Client: The target is a serine aminopeptidase S33 domain-containing protein from Penicillium.

Target sequence: MSFGGTVSACSAAVDRRPKAVVMVCPLFSYVQPHKADKAYALLIKDRVSQLRKNEPLSIAPFTPKGDNPIGMGGAGGPGGIEAYNLMKAASELGHTDYRDRLTLQTYQKLAMFRPMEYMNMVKAPVMMIIPELDDISPVSEQREALSRVKGFKREYLAKGKGHLNIATGDGSAEMVAATVDFLEATLEGTLE

Starting nanobody: QVQLQESGGGLVQAGGSLRLSCAASGRTRSILIMGWFRQAPGKEREFVAAILPRNGFTYDADSVKGRFAISRDNAKNTVYLQMNSLKPEDTAVYYCAAKDIYSPVREPEDYDYWGQGTQVTVSS

Backbone model:
Amino acid sequence: MSFGGTVSACSAAVDRRPKAVVMVCPLFSYVQPHKADKAYALLIKDRVSQLRKNEPLSIAPFTPKGDNPIGMGGAGGPGGIEAYNLMKAASELGHTDYRDRLTLQTYQKLAMFRPMEYMNMVKAPVMMIIPELDDISPVSEQREALSRVKGFKREYLAKGKGHLNIATGDGSAEMVAATVDFLEATLEGTLE
Amino acid sequence: QVQLQESGGGLVQAGGSLRLSCAASGRTRSILIMGWFRQAPGKEREFVAAILPRNGFTYDADSVKGRFAISRDNAKNTVYLQMNSLKPEDTAVYYCAAKDIYSPVREPEDYDYWGQGTQVTVSS
Repeated sequence: MSFGGTVSACSAAVDRRPKAVVMVCPLFSYVQPHKADKAYALLIKDRVSQLRKNEPLSIAPFTPKGDNPIGMGGAGGPGGIEAYNLMKAASELGHTDYRDRLTLQTYQKLAMFRPMEYMNMVKAPVMMIIPELDDISPVSEQREALSRVKGFKREYLAKGKGHLNIATGDGSAEMVAATVDFLEATLEGTLE
Repeated sequence: QVQLQESGGGLVQAGGSLRLSCAASGRTRSILIMGWFRQAPGKEREFVAAILPRNGFTYDADSVKGRFAISRDNAKNTVYLQMNSLKPEDTAVYYCAAKDIYSPVREPEDYDYWGQGTQVTVSS
């Protein structure tokens, strides 16, 4: 799901053991172009500070307006507000294992990650589950990534769904049934 | 490239039963989802039921749940709609539909292949 979907696809780009790849709302963009120079300057300053044995800087990934301070994902649409509200609610539950901040060096590593460039290397059958209203991972980027897969591929368009509600509500059972159908066809060798 | 042919429509008294059939021909191996829709005069086309033929998962509209059942015979490339406890409000033209994409089953605009329709009339 999301980042995990792109990690799975990149693993399958070189590992031939997986029989299929299913990606749910995969994330391909990690830094918005118009924020990139400011974000990189801050990342470098933080890395230099760490060489002087200071603690890594960390930030919240979403503002109350749904913006990502360094431009990861969407640019403050409804999905970004939903993500902020979800993270705030998780923090308010008081779980000691939950963290509501990421280090800037995490964002640096994500900005260096280029999963779009590896999609044409995936040979295993691919199913991509795309939320129609995804404004965290742009639908056009998900479709572009799927278009680069040269092997067998299928799209599931989850109508009325966003990035964070893709696996919940009445439509989720239909999505799971379609996923099961794809996986069964893969195991049977009957993909068409 | 897929042709759909409905049969089994007709006139029936309220409380009665009918079984509709939809035979698929052509490139039937590409079909992922099949469904039934209906349209009464002056109304929009309405979802009735759908099936994923490979695994047999079925979906019913709330208005027909418990009365109608979709099923398949994959050897014949045919789906059925068993209609029981029929009411006058079930009167409509019933359409078989098929698609070769994965998407929510209730959306008629996602179906690329349609039959000609078969009339079902439920008299009081």

Consultant: All structures and outcomes here are computed predictions, with nothing measured.

Client: The first step changes the binder's leucine 32 to lysine and proline 104 to serine. Leu32 rests against target Arg154, and Pro104 against target Tyr156 and Lys159. What happens?

Consultant: Predicted affinity falls sharply, and no reliable binding arrangement emerges. Lysine may repel Arg154, or serine may loosen the CDR3 loop. The starting sequence remains the working design.

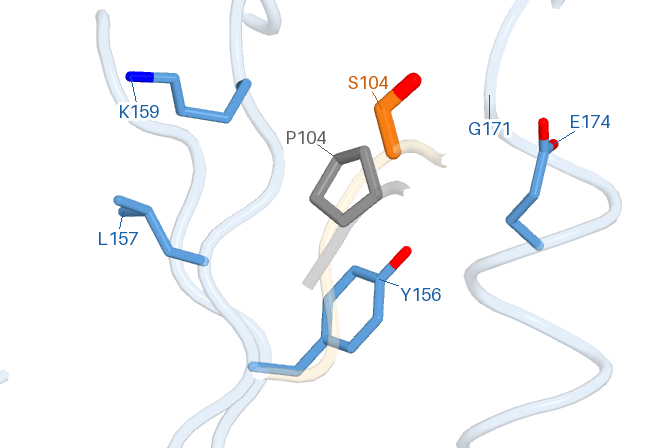
Proline 104 to serine near target Tyr156 and Lys159, with the old side chain gray, the new one orange and target residues blue. The close-ups each come from a single predicted structure, whose polar contacts are dashed; the text counts only contacts that most of the models share.

Client: What about tyrosine 102 and arginine 106, both to asparagine? In CDR3, Tyr102 touches target Met127, Arg154, Tyr156 and Ala178, and hydrogen bonds to Asp181 and the Phe182 backbone. Arg106 pairs with target Glu174.

Consultant: There is a large fall in predicted affinity, with the binder's placement uncertain. Asparagine probably replaces neither the ring's packing nor the salt bridge.

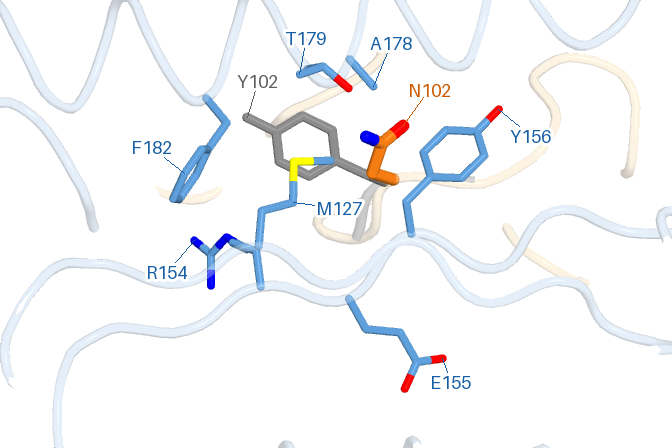
Tyrosine 102 to asparagine, overlaid on the earlier pose, near target Met127, Tyr156 and Phe182.

Client: And asparagine 55 to arginine with serine 103 to isoleucine? Asn55, in CDR2, grazes the target helix around Ala177 and Asp181; Ser103 grazes target Tyr156 and Leu157.

Consultant: Predicted affinity falls steeply. Larger side chains may crowd the interface, but there is no dependable structure to confirm it.

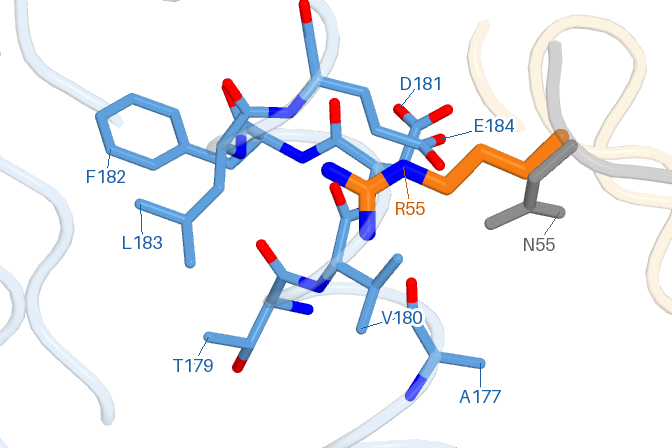
Asparagine 55 to arginine, overlaid on the earlier pose, near target Ala177, Val180 and Asp181.

Client: Next come tyrosine 59 to methionine and aspartate 110 to glutamate. Tyr59, in CDR2, lies against target Glu174; Asp110, in CDR3, forms a salt bridge with target Lys159.

Consultant: Predicted affinity rises, and both mutations enter the working design. Both contacts persist, while binder Phe57 gains packing against target Ala173 and Glu174, and the binder's Val105 backbone bonds to Glu174. Binder Leu32 and Arg54 lose some contacts. Flexible methionine may let CDR2 settle on the helix, though glutamate's longer reach could also matter.

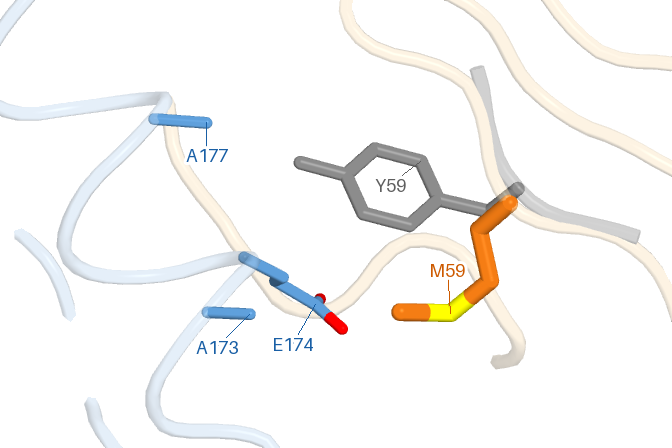
Tyrosine 59 to methionine beside target Ala173, Glu174 and Ala177.

Client: How about tyrosine 102 to tryptophan with glutamate 109 to valine? Tyr102 sits between the target's strands and helix, while Glu109 only brushes target Lys159.

Consultant: The pair brings a large fall in predicted affinity and no credible complex. Tryptophan may be too bulky, and it lacks tyrosine's hydroxyl; valine also removes a negative charge near Lys159.

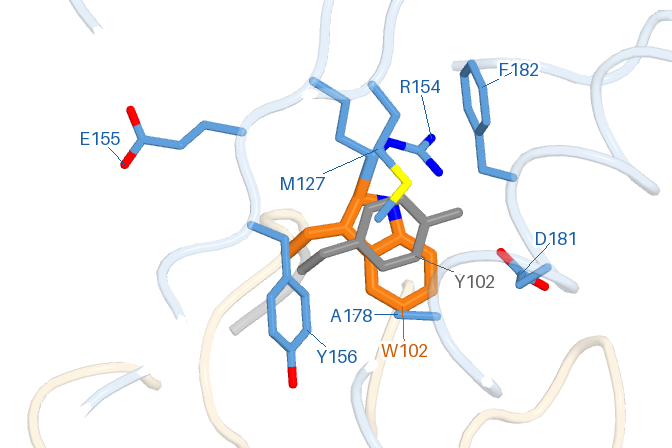
Tyrosine 102 to tryptophan among target Met127, Tyr156, Asp181 and Phe182.

Client: Suppose we change tyrosine 102 to phenylalanine and glutamate 110 to tryptophan? Tyr102 hydrogen bonds to target Asp181 and Phe182, and Glu110 pairs with target Lys159.

Consultant: Predicted affinity falls heavily, leaving the contacts unresolved. Phenylalanine keeps the ring without its hydroxyl, and tryptophan cannot form a salt bridge. Either loss could be responsible.

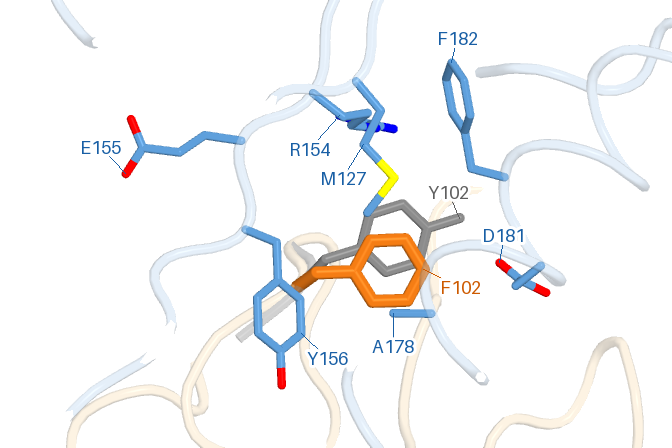
Tyrosine 102 to phenylalanine, overlaid on the earlier pose, near target Asp181 and Phe182.

Client: What does leucine 32 to proline do alone? This CDR1 residue now just skims target Arg154 and Asp181.

Consultant: Predicted affinity falls. Proline skims only Asp181, although binder Arg54 gains contacts with target Glu184, Glu188 and Thr190. The contacts don't explain the fall; proline may strain CDR1.

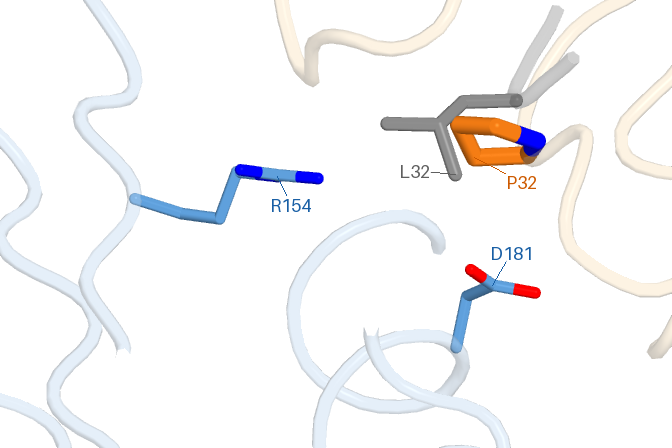
Leucine 32 to proline near target Arg154 and Asp181.

Client: And glutamate 107 to tyrosine? Glu107, in CDR3, hardly reaches target Lys159.

Consultant: This gives a rise in predicted affinity, so Tyr107 joins the working design. It packs against Lys159, while binder Val105 loses its bond and packing with target Glu174. A ring along lysine's hydrocarbon stem plausibly offers more than a loosely placed opposite charge.

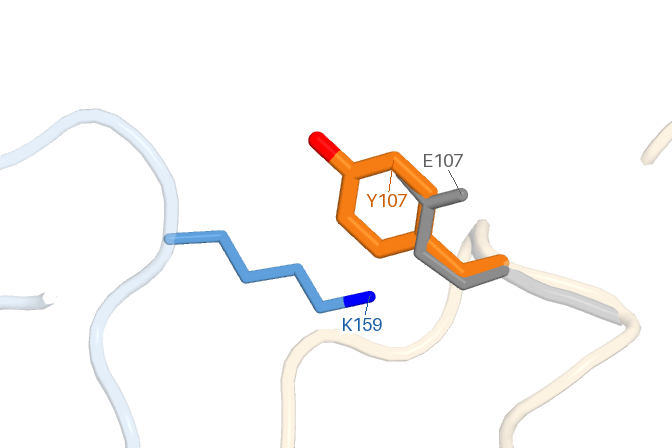
Glutamate 107 to tyrosine beside target Lys159.

Client: What about leucine 52 to isoleucine, in CDR2? Leu52 sits against target Ala177.

Consultant: Predicted affinity is about the same, and leucine stays. Isoleucine keeps that contact and adds target Asp181, suggesting that either hydrophobic shape suits this helix face.

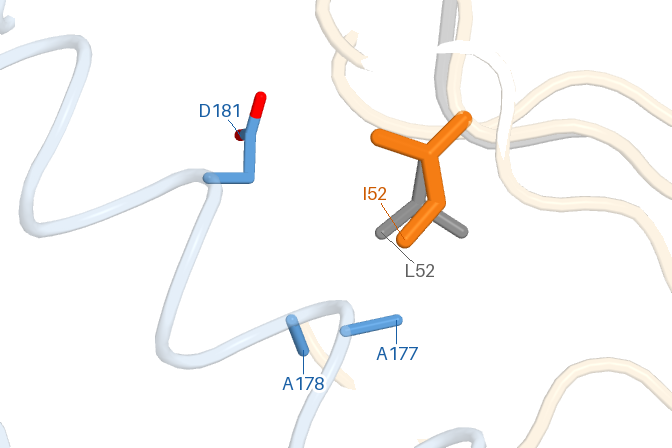
Leucine 52 to isoleucine near target Ala177, Ala178 and Asp181.

Client: Next is serine 103 to arginine. Ser103 makes only glancing contact with target Tyr156.

Consultant: Here predicted affinity falls. Arginine pairs with target Glu155 and touches Leu157, but approaches the target's positive Arg143. Binder Pro104 loses its Tyr156 packing, while Val105 regains target Glu174. Repulsion and a shifted loop may outweigh the new salt bridge.

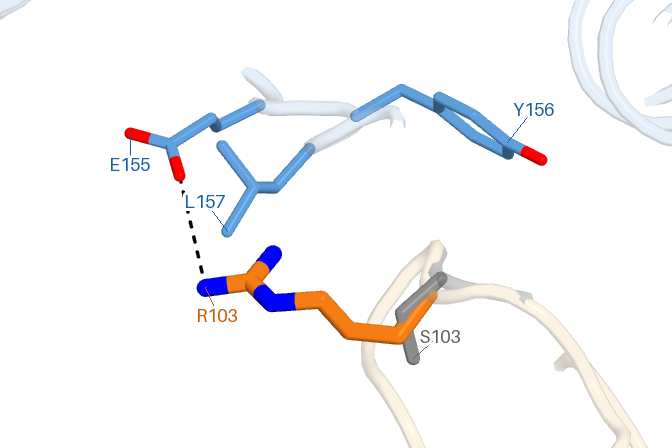
Serine 103 to arginine beside target Glu155, Tyr156 and Leu157.

Client: How does methionine 59 to threonine fare? Met59 rests on target Glu174.

Consultant: Predicted affinity holds roughly steady, and methionine is retained. Threonine scarcely reaches Glu174, while binder Glu110 adds packing against target Lys159. Close packing at position 59 therefore seems dispensable.

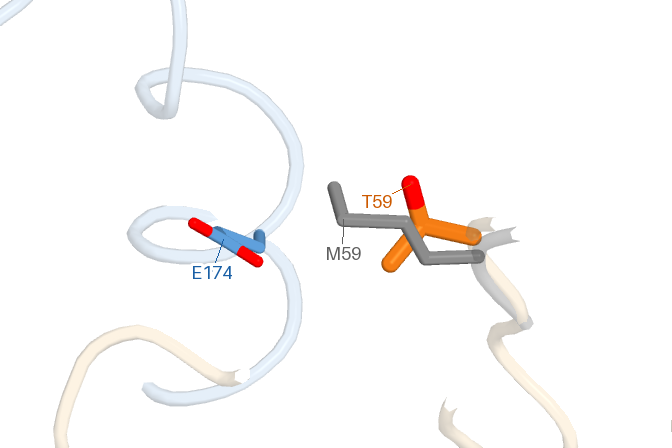
Methionine 59 to threonine near target Glu174.

Client: And tyrosine 107 to glycine, where the ring lies against target Lys159?

Consultant: Predicted affinity falls a long way, and the binder has no convincing placement. This single mutation shows that the position matters, probably because glycine both removes packing and makes the loop more flexible.

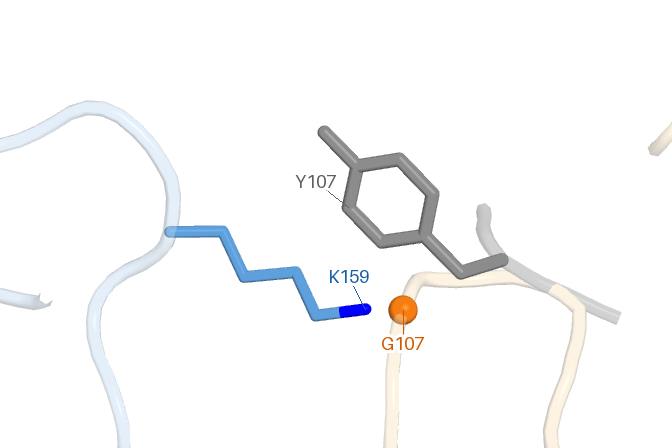
Tyrosine 107 to glycine, overlaid on the earlier pose, beside target Lys159.

Client: What of phenylalanine 57 to methionine with tyrosine 102 to asparagine? Phe57 covers target Ala173, Glu174 and Ala177; Tyr102 fills the space around target Met127, Tyr156 and Phe182.

Consultant: The fall in predicted affinity is large, and no trustworthy contacts emerge. Both variants carrying Asn102 fare this way, which points to the lost tyrosine, although neither isolates it.

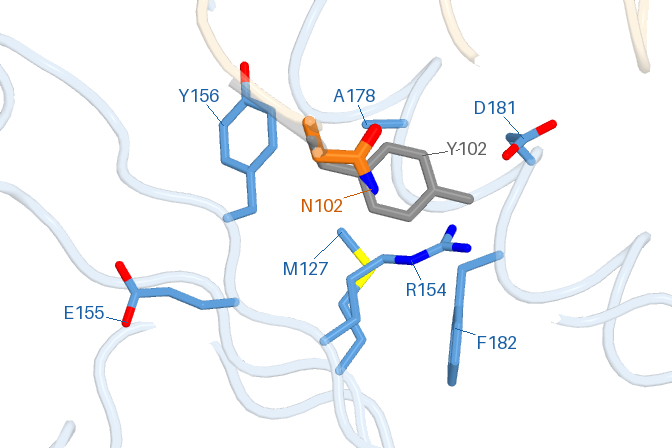
Tyrosine 102 to asparagine among target Met127, Tyr156, Asp181 and Phe182.

Client: Now take asparagine 55 to tyrosine and serine 103 to phenylalanine. Asn55 hydrogen bonds to the target's Ala177 backbone, and Ser103 brushes target Tyr156.

Consultant: Predicted affinity falls sharply, with the docking left in doubt. As in the third step, enlarging both residues may cause crowding, and the asparagine's bond may be lost.

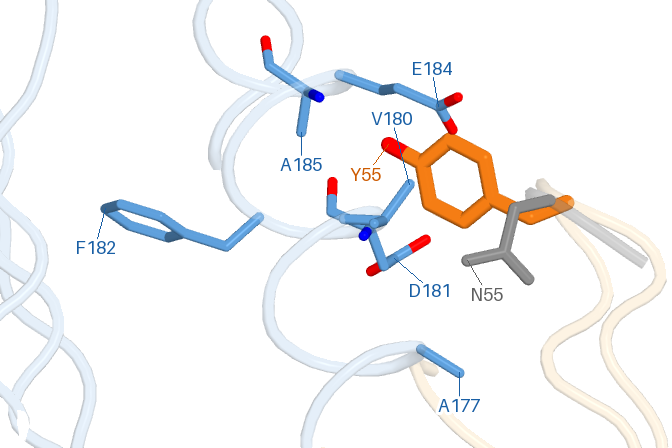
Asparagine 55 to tyrosine, overlaid on the earlier pose, near target Ala177, Asp181 and Glu184.

Client: What follows from leucine 32 to aspartate with tyrosine 102 to methionine? Leu32 grazes target Arg154 and Asp181; Tyr102 packs against both and bonds to Asp181.

Consultant: A steep fall in predicted affinity follows, without a well-defined complex. Methionine lacks the ring and hydroxyl, and aspartate could repel Asp181, but their effects can't be separated.

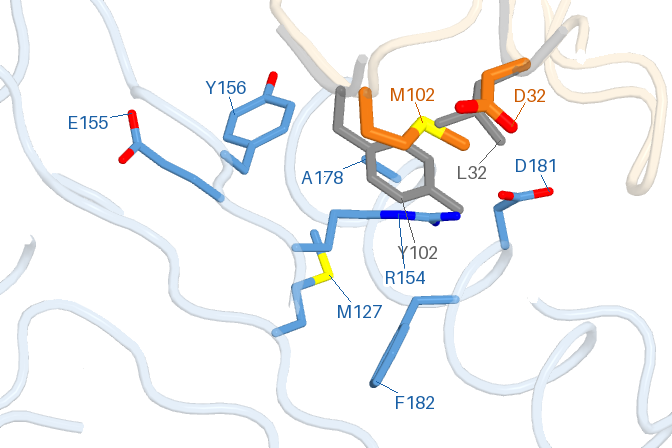
Tyrosine 102 to methionine and leucine 32 to aspartate near target Arg154, Tyr156 and Asp181.

Client: Consider arginine 54 to tyrosine and valine 105 to asparagine. Arg54, in CDR2, pairs with target Asp181 and touches Ala185; Val105 lightly contacts target Glu174.

Consultant: Predicted affinity hardly moves, so neither is kept. Tyr54 lies along the target helix from Asp181 to Glu188, Asn105 hydrogen bonds to Glu174, and binder Ile31 and Leu52 gain packing. However, the salt bridge disappears, and binder Phe57 and Tyr102 lose some packing, so gains and losses may cancel.

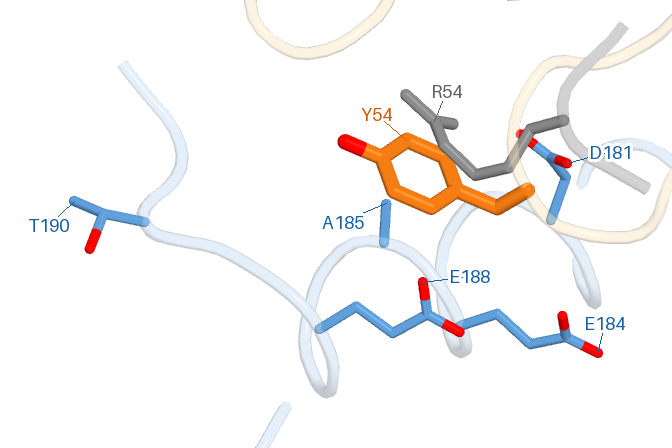
Arginine 54 to tyrosine near target Asp181, Glu184, Ala185 and Glu188.

Client: How about proline 104 to threonine and valine 105 to proline? Pro104 rests against target Tyr156 and Lys159, and Val105 skims target Glu174.

Consultant: Predicted affinity rises, and the working design takes both. Binder Thr104 and Tyr102 form backbone-to-backbone hydrogen bonds with target Leu157, and Thr104 also bonds to the Lys159 backbone. Binder Ser103, Pro105 and Glu110 pack against target Leu157, Glu174 and Lys159, respectively. Tyr102 loses its bond to target Phe182, and binder Arg54 its packing with target Ala185. Moving the proline probably lets CDR3 pair with the target strand, since threonine supplies a backbone NH that proline lacks.

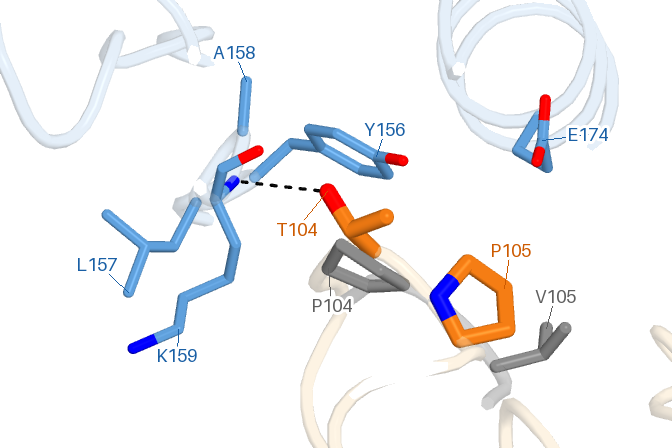
Proline 104 to threonine and valine 105 to proline near target Leu157, Lys159 and Glu174.

Client: And serine 103 to glycine with arginine 106 to proline? Ser103 lies against target Leu157, and Arg106 now pairs with target Asp170.

Consultant: With these, predicted affinity falls. Gly103 only grazes the strand, and Pro106 makes no lasting contact. Both backbone bonds to Leu157 vanish, although binder Tyr102 regains its bond to target Phe182. The lost salt bridge and an altered loop shape could each contribute.

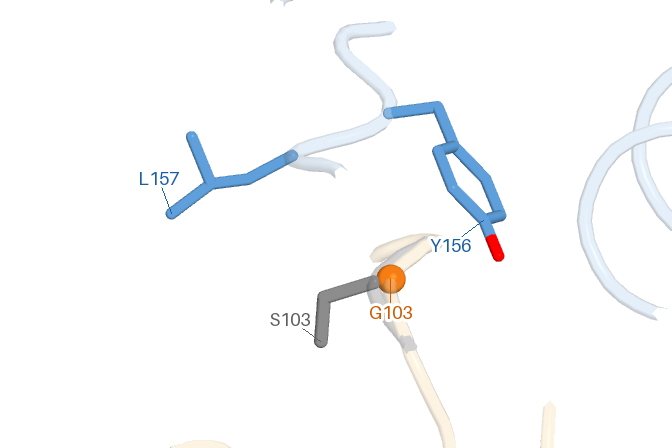
Serine 103 to glycine beside target Tyr156 and Leu157.

Client: Which design comes out best overall?

Consultant: The one carrying Met59, Thr104, Pro105, Tyr107 and Glu110. Its predicted affinity is far above the start's, though confidence in the modelled interface is moderate.

Final sequence: QVQLQESGGGLVQAGGSLRLSCAASGRTRSILIMGWFRQAPGKEREFVAAILPRNGFTMDADSVKGRFAISRDNAKNTVYLQMNSLKPEDTAVYYCAAKDIYSTPRYPEEYDYWGQGTQVTVSS

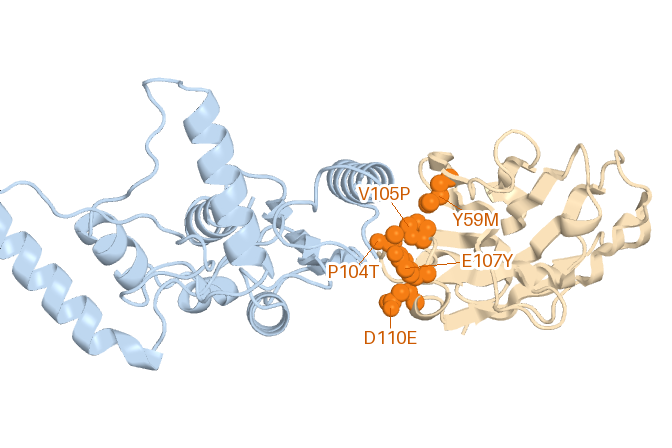
The final complex, with the target pale blue, the binder pale orange and side chains that differ from the start as orange spheres.

Client: So what does this target want from a binder?

Consultant: The predictions favor tyrosine at binder position 102, packed between the target's strands and helix and bonded to Asp181. Every replacement fares much worse, though always alongside another mutation. They also favor a CDR3 backbone that pairs with target Leu157, as it does with Ser103, Thr104 and Pro105. Binder Tyr107, Glu109 and Glu110 surround target Lys159 with a ring and negative charges, while Arg106 meets target Asp170.

In CDR2, they favor hydrophobic residues at 52 and 57 over target Ala177, with Asn55 bonding to its backbone; positions 54 and 59 appear more tolerant. They argue against enlarging 55 and 103 together, arginine at 103, proline at 32, glycine at 107, and combining Gly103 with Pro106.